Biochemist: How does a binder grip a site that combines a strand's polar backbone, aromatic and aliphatic side chains, and scattered charges? The target is an archaeal rRNA small subunit methyltransferase F RNA-binding PUA-like domain-containing protein.

Its sequence is: MKKYNFLNSREVKKLKEILVNSFGYGLKKDYAYLINENERVFIVNKDISRINLQNLLVDRMGLYFAEYKNTQVRLSKEGAQLLVREAKENNQKVENLVELSKEELKAYFTGQDLEKGIGGENRLVIICYKDEVIGCAKYKDGKILNFLPKIHRGEVILS

The starting minibinder, of 85 residues, is: QSRVLREATFRLRFGGREYEATVRLEQDDDGRLQVVVDAPDELEERFGDRLFIALIQAFQQGDELDDDPVLTNAAGEELTILRQQ

This is the structural model for those sequences.
């Protein structure tokens, strides 16, 4: 038995403002947001009449979107993919995208932090490889910190 | 004390067997809306939150879907949520 709380309109607005602050873009489509006891946020379509082919990532099964803890929203891989895709469809740019080399990607999937001096303050970033969104990570003190769960380590070997 | 506003039972197909799950929309004493999902332990272990969120999505959509959603887990196993009829 699992319990999920709906975020109200004020809470959704706050979550979107945090996304704008982190990545320059908050989702425009009107979803229902649910949060579980582990502070994981999930999205489902709010109205079946609004389901269309343009947003198949959140179809009949919903989407794990983010961890929302304190005032920080750390996107899941799927959440980051959704954000970037919607922004692109709306001709808007997402900030804090970081492209990895093949070597950096391989190191990341073996559980390593990356030495990558991208400059600026400590912040969340969306890491990519060849325009594919890999996930959301944290940049701190010249490093991209590895938040990849152990179950996913070694999962991707790109040739 | 919470009260139940809406409830639905879904049939699930996995490994050639059928299972049942329930989804309840509840309201607590503060007026906040909650969804409670109860599914077989075996399916919870294999599909986790993916199953529960898919059930909530089906619950919100009701009987307006044309086909049955199919979930696939990391092991490549498939679970079907049968439409309400």
């Amino acid at each position: 038995m699992k319990k999920y709380n709906f975020l109200n309109s004020r809470e959704v607005k706050k979550l979107k403002e945090i996304l704008v602050n982190s990545f320059g873009y908050g989702l425009k489509k009107d979803y229902a947001y649910l949060i579980n006891e582990n502070e994981r946020v999930f999205i489902v379509n709010k109205d079946i009449s609004r389901i269309n082919l343009q947003n198949l990532l959140v179809d009949r099964m919903g989407l794990y979107f983010a961890e929302y803890k304190n005032t920080q929203v750390r996107l899941s891989k799927e959440g980051a993919q959704l954000l970037v895709r919607e922004a692109k469809e709306n001709n808007q740019k997402v900030e804090n995208l970081v492209e990895l080399s093949k070597e950096e990607l391989k190191a990341y999937f073996t559980g390593q932090d990356l030495e990558k001096g991208i400059g600026g303050e400590n912040r969340l970033v969306i890491i990519c490889y060849k325009d594919e969104v890999i996930g959301c990570a944290k940049y701190k003190d010249g490093k991209i910190l590895n938040f990849l769960p152990k179950i996913h380590r070694g999962e991707v070997i790109l040739s | 004390q919470s009260r139940v506003l809406r409830e639905a039972t879904f049939r699930l197909r996995f490994g050639g067997r059928e299972y049942e799950a329930t989804v309840r929309l509840e309201q607590d004493d503060d007026g906040r809306l909650q969804v409670v999902v109860d599914a077989p332990d075996e399916l919870e272990e294999r599909f986790g939150d993916r199953l529960f969120i898919a059930l909530i999505q089906a619950f919100q959509q009701g009987d307006e879907l044309d086909d049955d959603p199919v979930l696939t887990n990391a092991a490549g196993e498939e679970l079907t949520i049968l439409r309400q009829q």

Structural biologist: The binder's third strand pairs with the target's backbone from K2 to F6, while its second helix lies across target Y4, F42, V44 and M61. All the structures and binding effects here are computed, not measured in a laboratory.

Biochemist: Let's compare each step with the best design so far, the parent sequence. Does F52N+Q61M improve binding?

Structural biologist: Yes, predicted binding goes up. In the binder's second helix, N52 gives up phenylalanine's contact with target K2 but adds a hydrogen bond to Y4. Binder position 61 leaves target I48 and I51 and only grazes R60, while binder D49 gains contact with target Y4 and a hydrogen bond to N36. The added polar bonds may help, though neither substitution is isolated. Both enter the parent sequence.

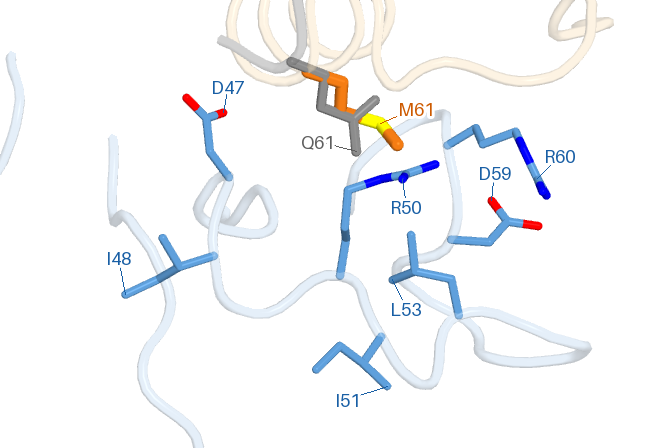
Binder Q61M near target I48, I51 and R60, with the old side chain gray, the new one orange and target residues blue. Only one of the repeated predictions is pictured each time, with dashes for its possible hydrogen bonds; the description keeps to bonds found in a majority of the models.

Biochemist: How does R32M+L65F+V70T come out: better, worse or equivalent?

Structural biologist: A worse binder, by prediction. Methionine cannot reproduce binder R32's salt bridge to target E11 or its hydrogen bond to the F6 backbone, and neighboring binder L33 loses its strand pairing. In the loop, F65 lets go of target R60, while position 70 stays marginal. A loosened strand end is a plausible cause.

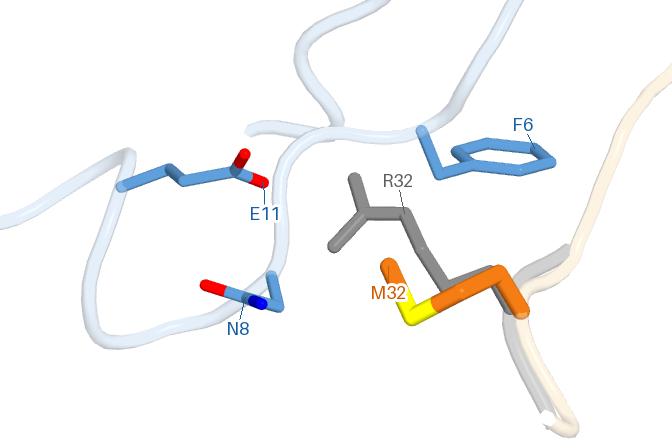
Binder R32M with target F6, N8 and E11.

Biochemist: Is binding better after I53M+A54S, or not?

Structural biologist: It's predicted to be worse. On the helix, M53 keeps target Y4 and F42 but loses G62, and polar S54 only brushes target M61, where alanine rests against it. Binder Q57 also loses target V44, so the helix probably sits less snugly.

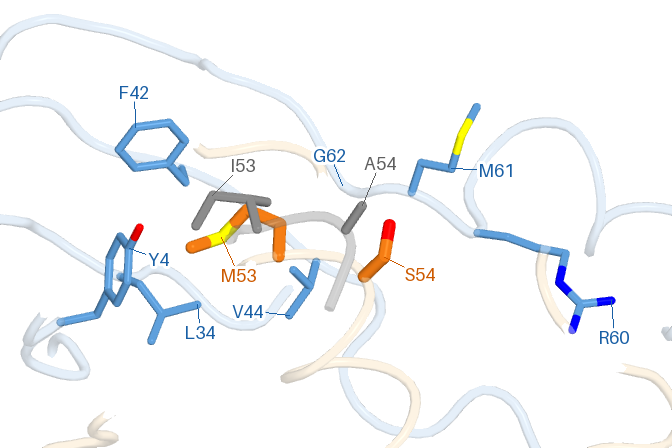
Binder I53M+A54S with target Y4, F42, M61 and G62.

Biochemist: Would V37Q+Q60D hurt binding?

Structural biologist: Yes, it's predicted to hurt badly. Binder Q37 keeps the backbone bond to target K2 but loses valine's contact with Y4. Binder D60 loses glutamine's faint contacts around target F6 and V44. Both spots may prefer nonpolar side chains, but the blame can't be divided.

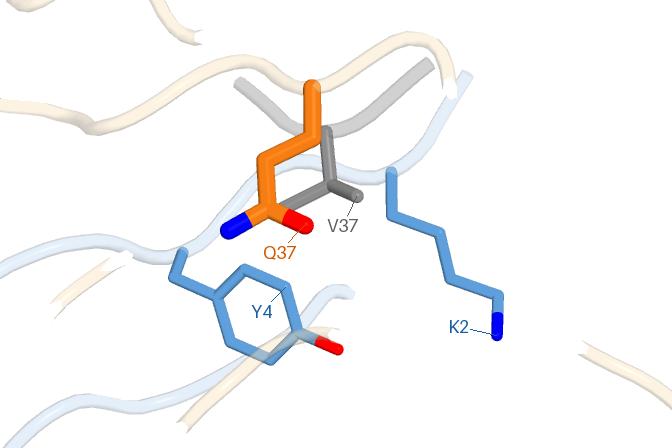
Binder V37Q with target K2 and Y4.

Biochemist: Would Q34N+D49F+L71Y raise or lower binding relative to the parent sequence?

Structural biologist: Lower it, the predictions say. Binder F49 lies against target F42 and Y64 but cannot make aspartate's hydrogen bonds to Y4 and N36. That loss may outweigh binder N34 bonding to target N5 and binder Y71 reaching target R60.

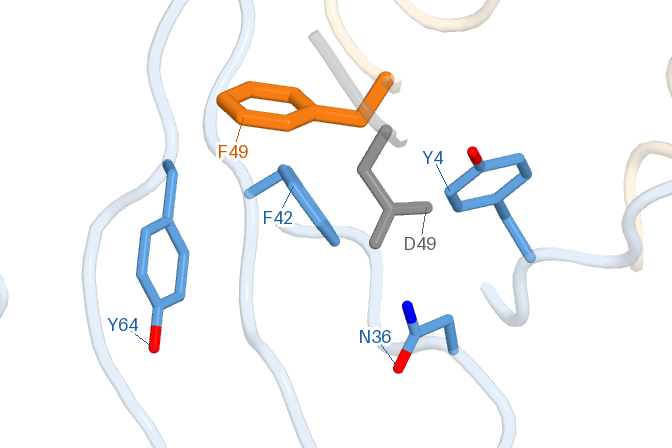
Binder D49F with target Y4, N36, F42 and Y64.

Biochemist: Does D38F+N52H make it bind better?

Structural biologist: No, modelled binding is weaker. Binder position 38 still touches target M1, and H52 keeps a hydrogen bond to target Y4 while reaching K2. Binder D49 no longer nestles against Y4, but otherwise the contacts explain little.

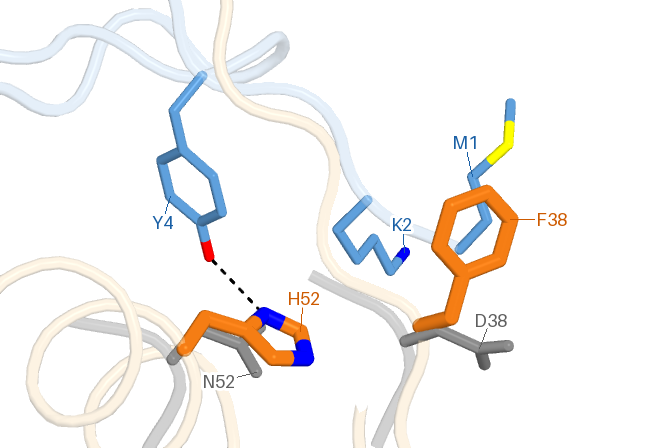
Binder D38F+N52H with target M1, K2 and Y4.

Biochemist: And E64I+V70I: better, worse or equivalent?

Structural biologist: Equivalent, as computed. The binder's loop trades a glancing contact with target D47 for a nonpolar one between I64 and target I48, while position 70 still hardly reaches target M61. The parent sequence stays.

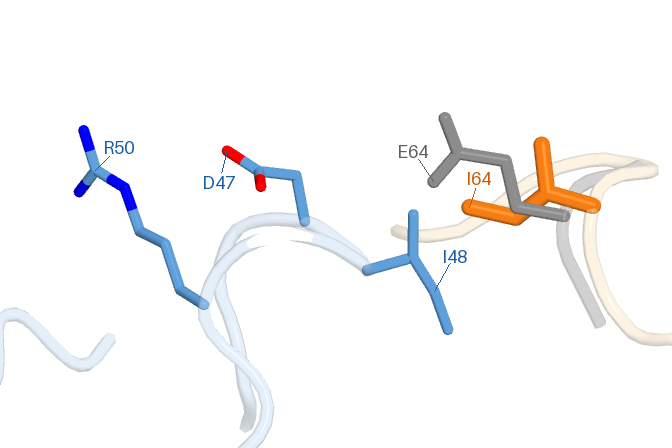
Binder E64I with target D47, I48 and R50.

Biochemist: Is binding better after Q57T+M61V in the binder?

Structural biologist: Not better; it's predicted to be about unchanged. The shorter T57 retains target M61 but loses V44, R60 and the hydrogen bond to the N45 backbone. Binder V61 picks up target I48, which may compensate. Neither substitution is kept.

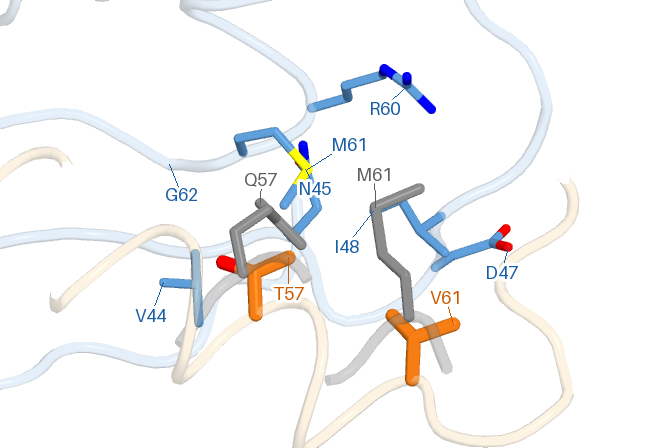
Binder Q57T+M61V with target V44, N45, I48, R60 and M61.

Biochemist: Would V37E+Q57V weaken the binder's hold?

Structural biologist: Yes, it's expected to. Binder E37 keeps its backbone pairing but loses target Y4, and V57 has no amide to bond with target N45. The binder shifts, with D49 and I53 also losing their snug fit against Y4, so disruption around that ring may contribute.

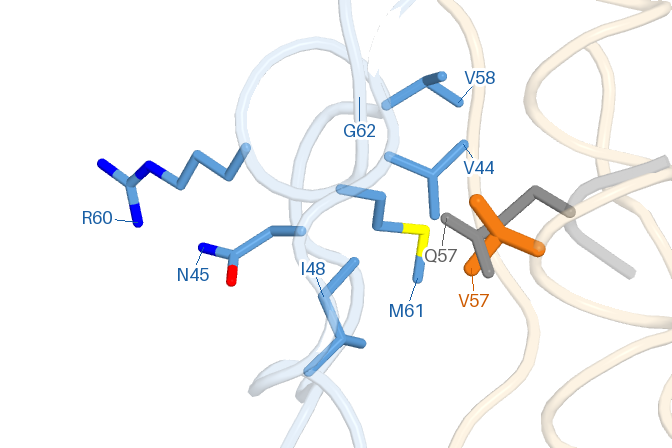
Binder Q57V with target V44, N45, R60 and M61.

Biochemist: Should V37G+Q57A+L71V raise or lower binding?

Structural biologist: Lower it, according to the predictions. All three side chains shrink: G37 loses target Y4, A57 retains only target M61, and V71 makes no lasting contact. The salt bridge from binder D67 to target R60 also goes. The trimmed surface probably covers the target less well.

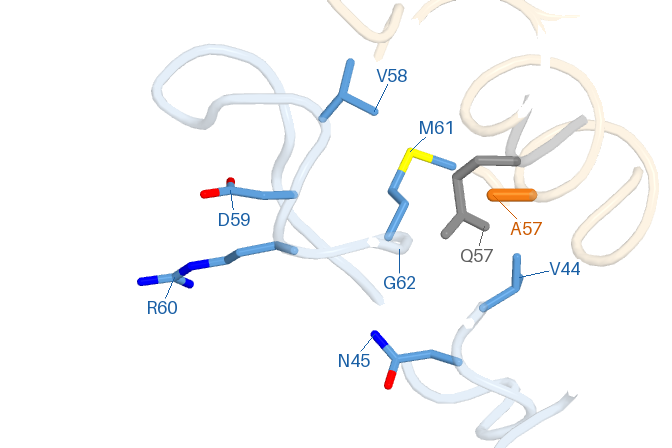
Binder Q57A with target V44, N45, R60 and M61.

Biochemist: Does V35A improve binding?

Structural biologist: Yes, computed binding goes up. Like valine, binder A35 pairs with the backbone of target Y4 and touches F6, but now binder L25 reaches F6 too. The smaller side chain may let the binder settle around that ring. This step isolates the substitution, and it joins the parent sequence.

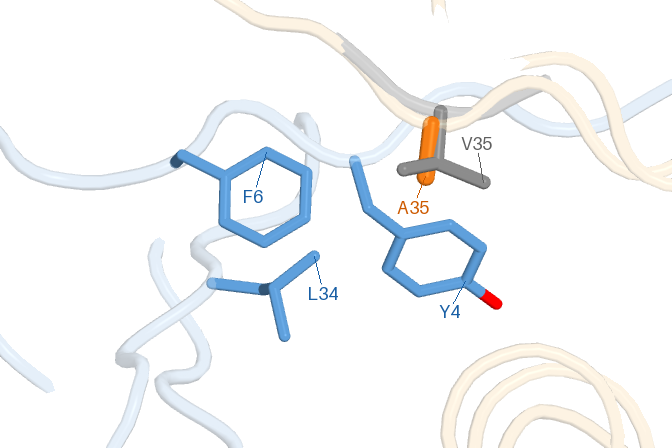
Binder V35A with target Y4, F6 and L34.

Biochemist: Is Q34K+A35D+A54Y a better, worse or equivalent binder?

Structural biologist: A far worse one, by prediction. Binder K34 loses the hydrogen bond to target N5 and brings a positive charge near K3. D35 puts a carboxylate against target F6, which loses binder L25, while Y54 still meets target M61. Repulsion and the cost of stripping water from a charge are plausible causes.

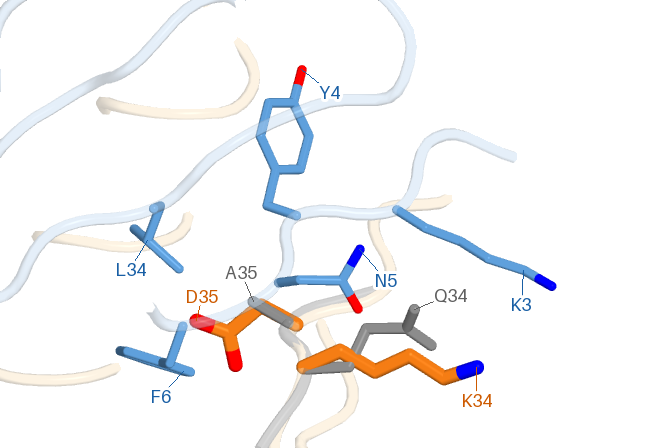
Binder Q34K+A35D with target K3, Y4, N5 and F6.

Biochemist: Is binding any better after Q34N+I53V?

Structural biologist: No, it's modelled as about the same. Binder N34 preserves glutamine's contact with target K3 and hydrogen bond to N5. V53 loses target Y4 but holds F42 and G62. These conservative substitutions seem tolerated together, but aren't carried forward.

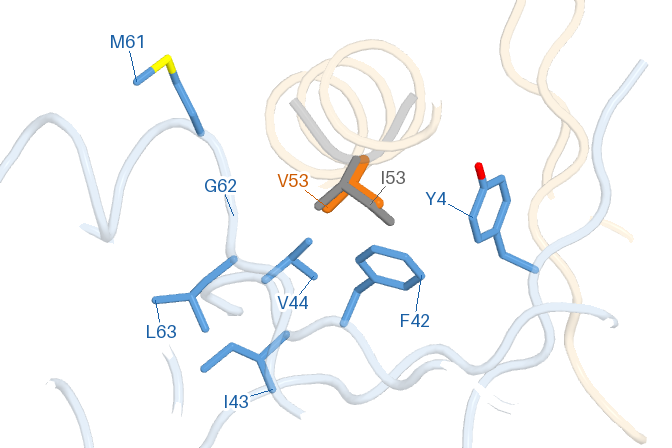
Binder I53V with target Y4, F42 and G62.

Biochemist: Would Q34K+A35R+E64Q hurt?

Structural biologist: Yes, a large drop is predicted. Binder K34 again sits near target K3, bulky R35 meets target F6, and Q64 loses target I48. The binder moves, and its L25 and L33 both lose F6. Either charge at position 35 looks unwelcome, though both come with Q34K, so the effects can't be separated.

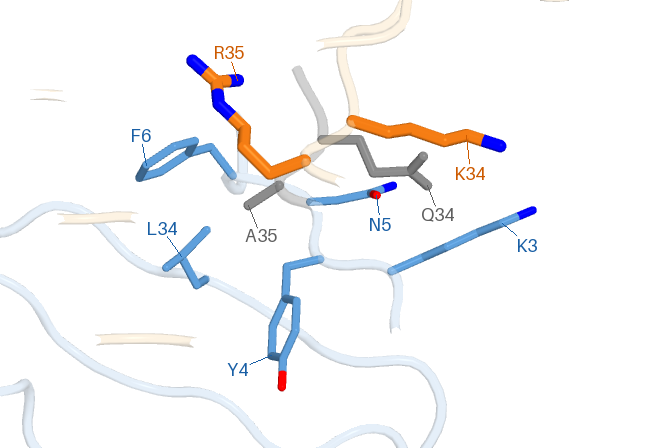
Binder Q34K+A35R with target K3, Y4, N5 and F6.

Biochemist: Would Q34S+Q60M+D67E raise or lower binding?

Structural biologist: It's expected to raise it. Binder S34 touches target K3 and N5 without glutamine's hydrogen bond. M60 settles against target F6 and V44, which glutamine only skims, and E67 preserves the salt bridge to target R60. Binder Q57 adds a hydrogen bond to target N45, although A54 and L71 lose target M61. Better nonpolar coverage may explain the gain, but no substitution is isolated. All three are kept.

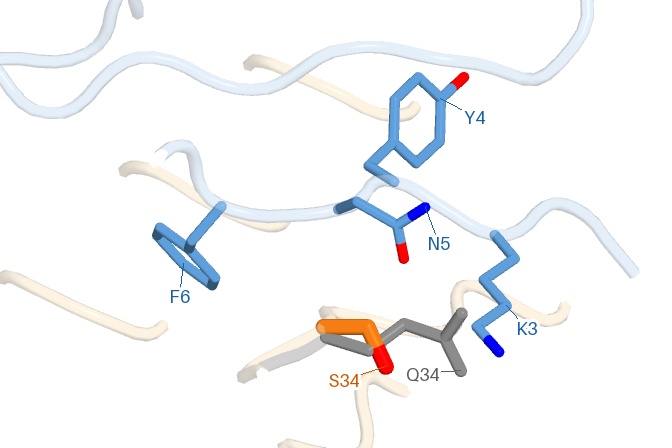
Binder Q34S with target K3, Y4, N5 and F6.

Biochemist: Which design is best overall?

Structural biologist: The one carrying Q34S+V35A+F52N+Q60M+Q61M+D67E. It is predicted to bind far better than the start, and its interface is modelled with confidence.

Its sequence is: QSRVLREATFRLRFGGREYEATVRLEQDDDGRLSAVVDAPDELEERFGDRLNIALIQAFMMGDELDEDPVLTNAAGEELTILRQQ

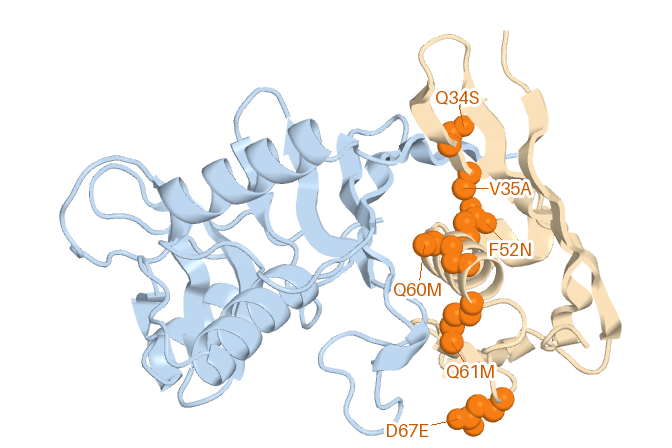
The whole final complex, with the target pale blue, the binder pale orange and side chains that differ from the start as orange spheres.

Biochemist: So what does this target want from a binder?

Structural biologist: The predictions favor a strand paired through binder positions 33, 35 and 37 with target F6, Y4 and K2. Along it, they favor arginine at 32 for target E11, a neutral polar residue at 34, alanine at 35 and valine at 37. On the helix, they favor hydrogen bonds from D49 and N52 to target Y4, aliphatic side chains at 53 and 56, glutamine at 57 for target N45, and methionine at 60 over target F6 and V44. An acidic residue at 67 complements target R60.

They disfavor lysine beside target K3, charges against target F6, and giving up the nonpolar contact at binder 37 or the hydrogen bonds at 32 and 49. Only V35A is tested alone, so the other preferences are inferences from contacts and combined substitutions.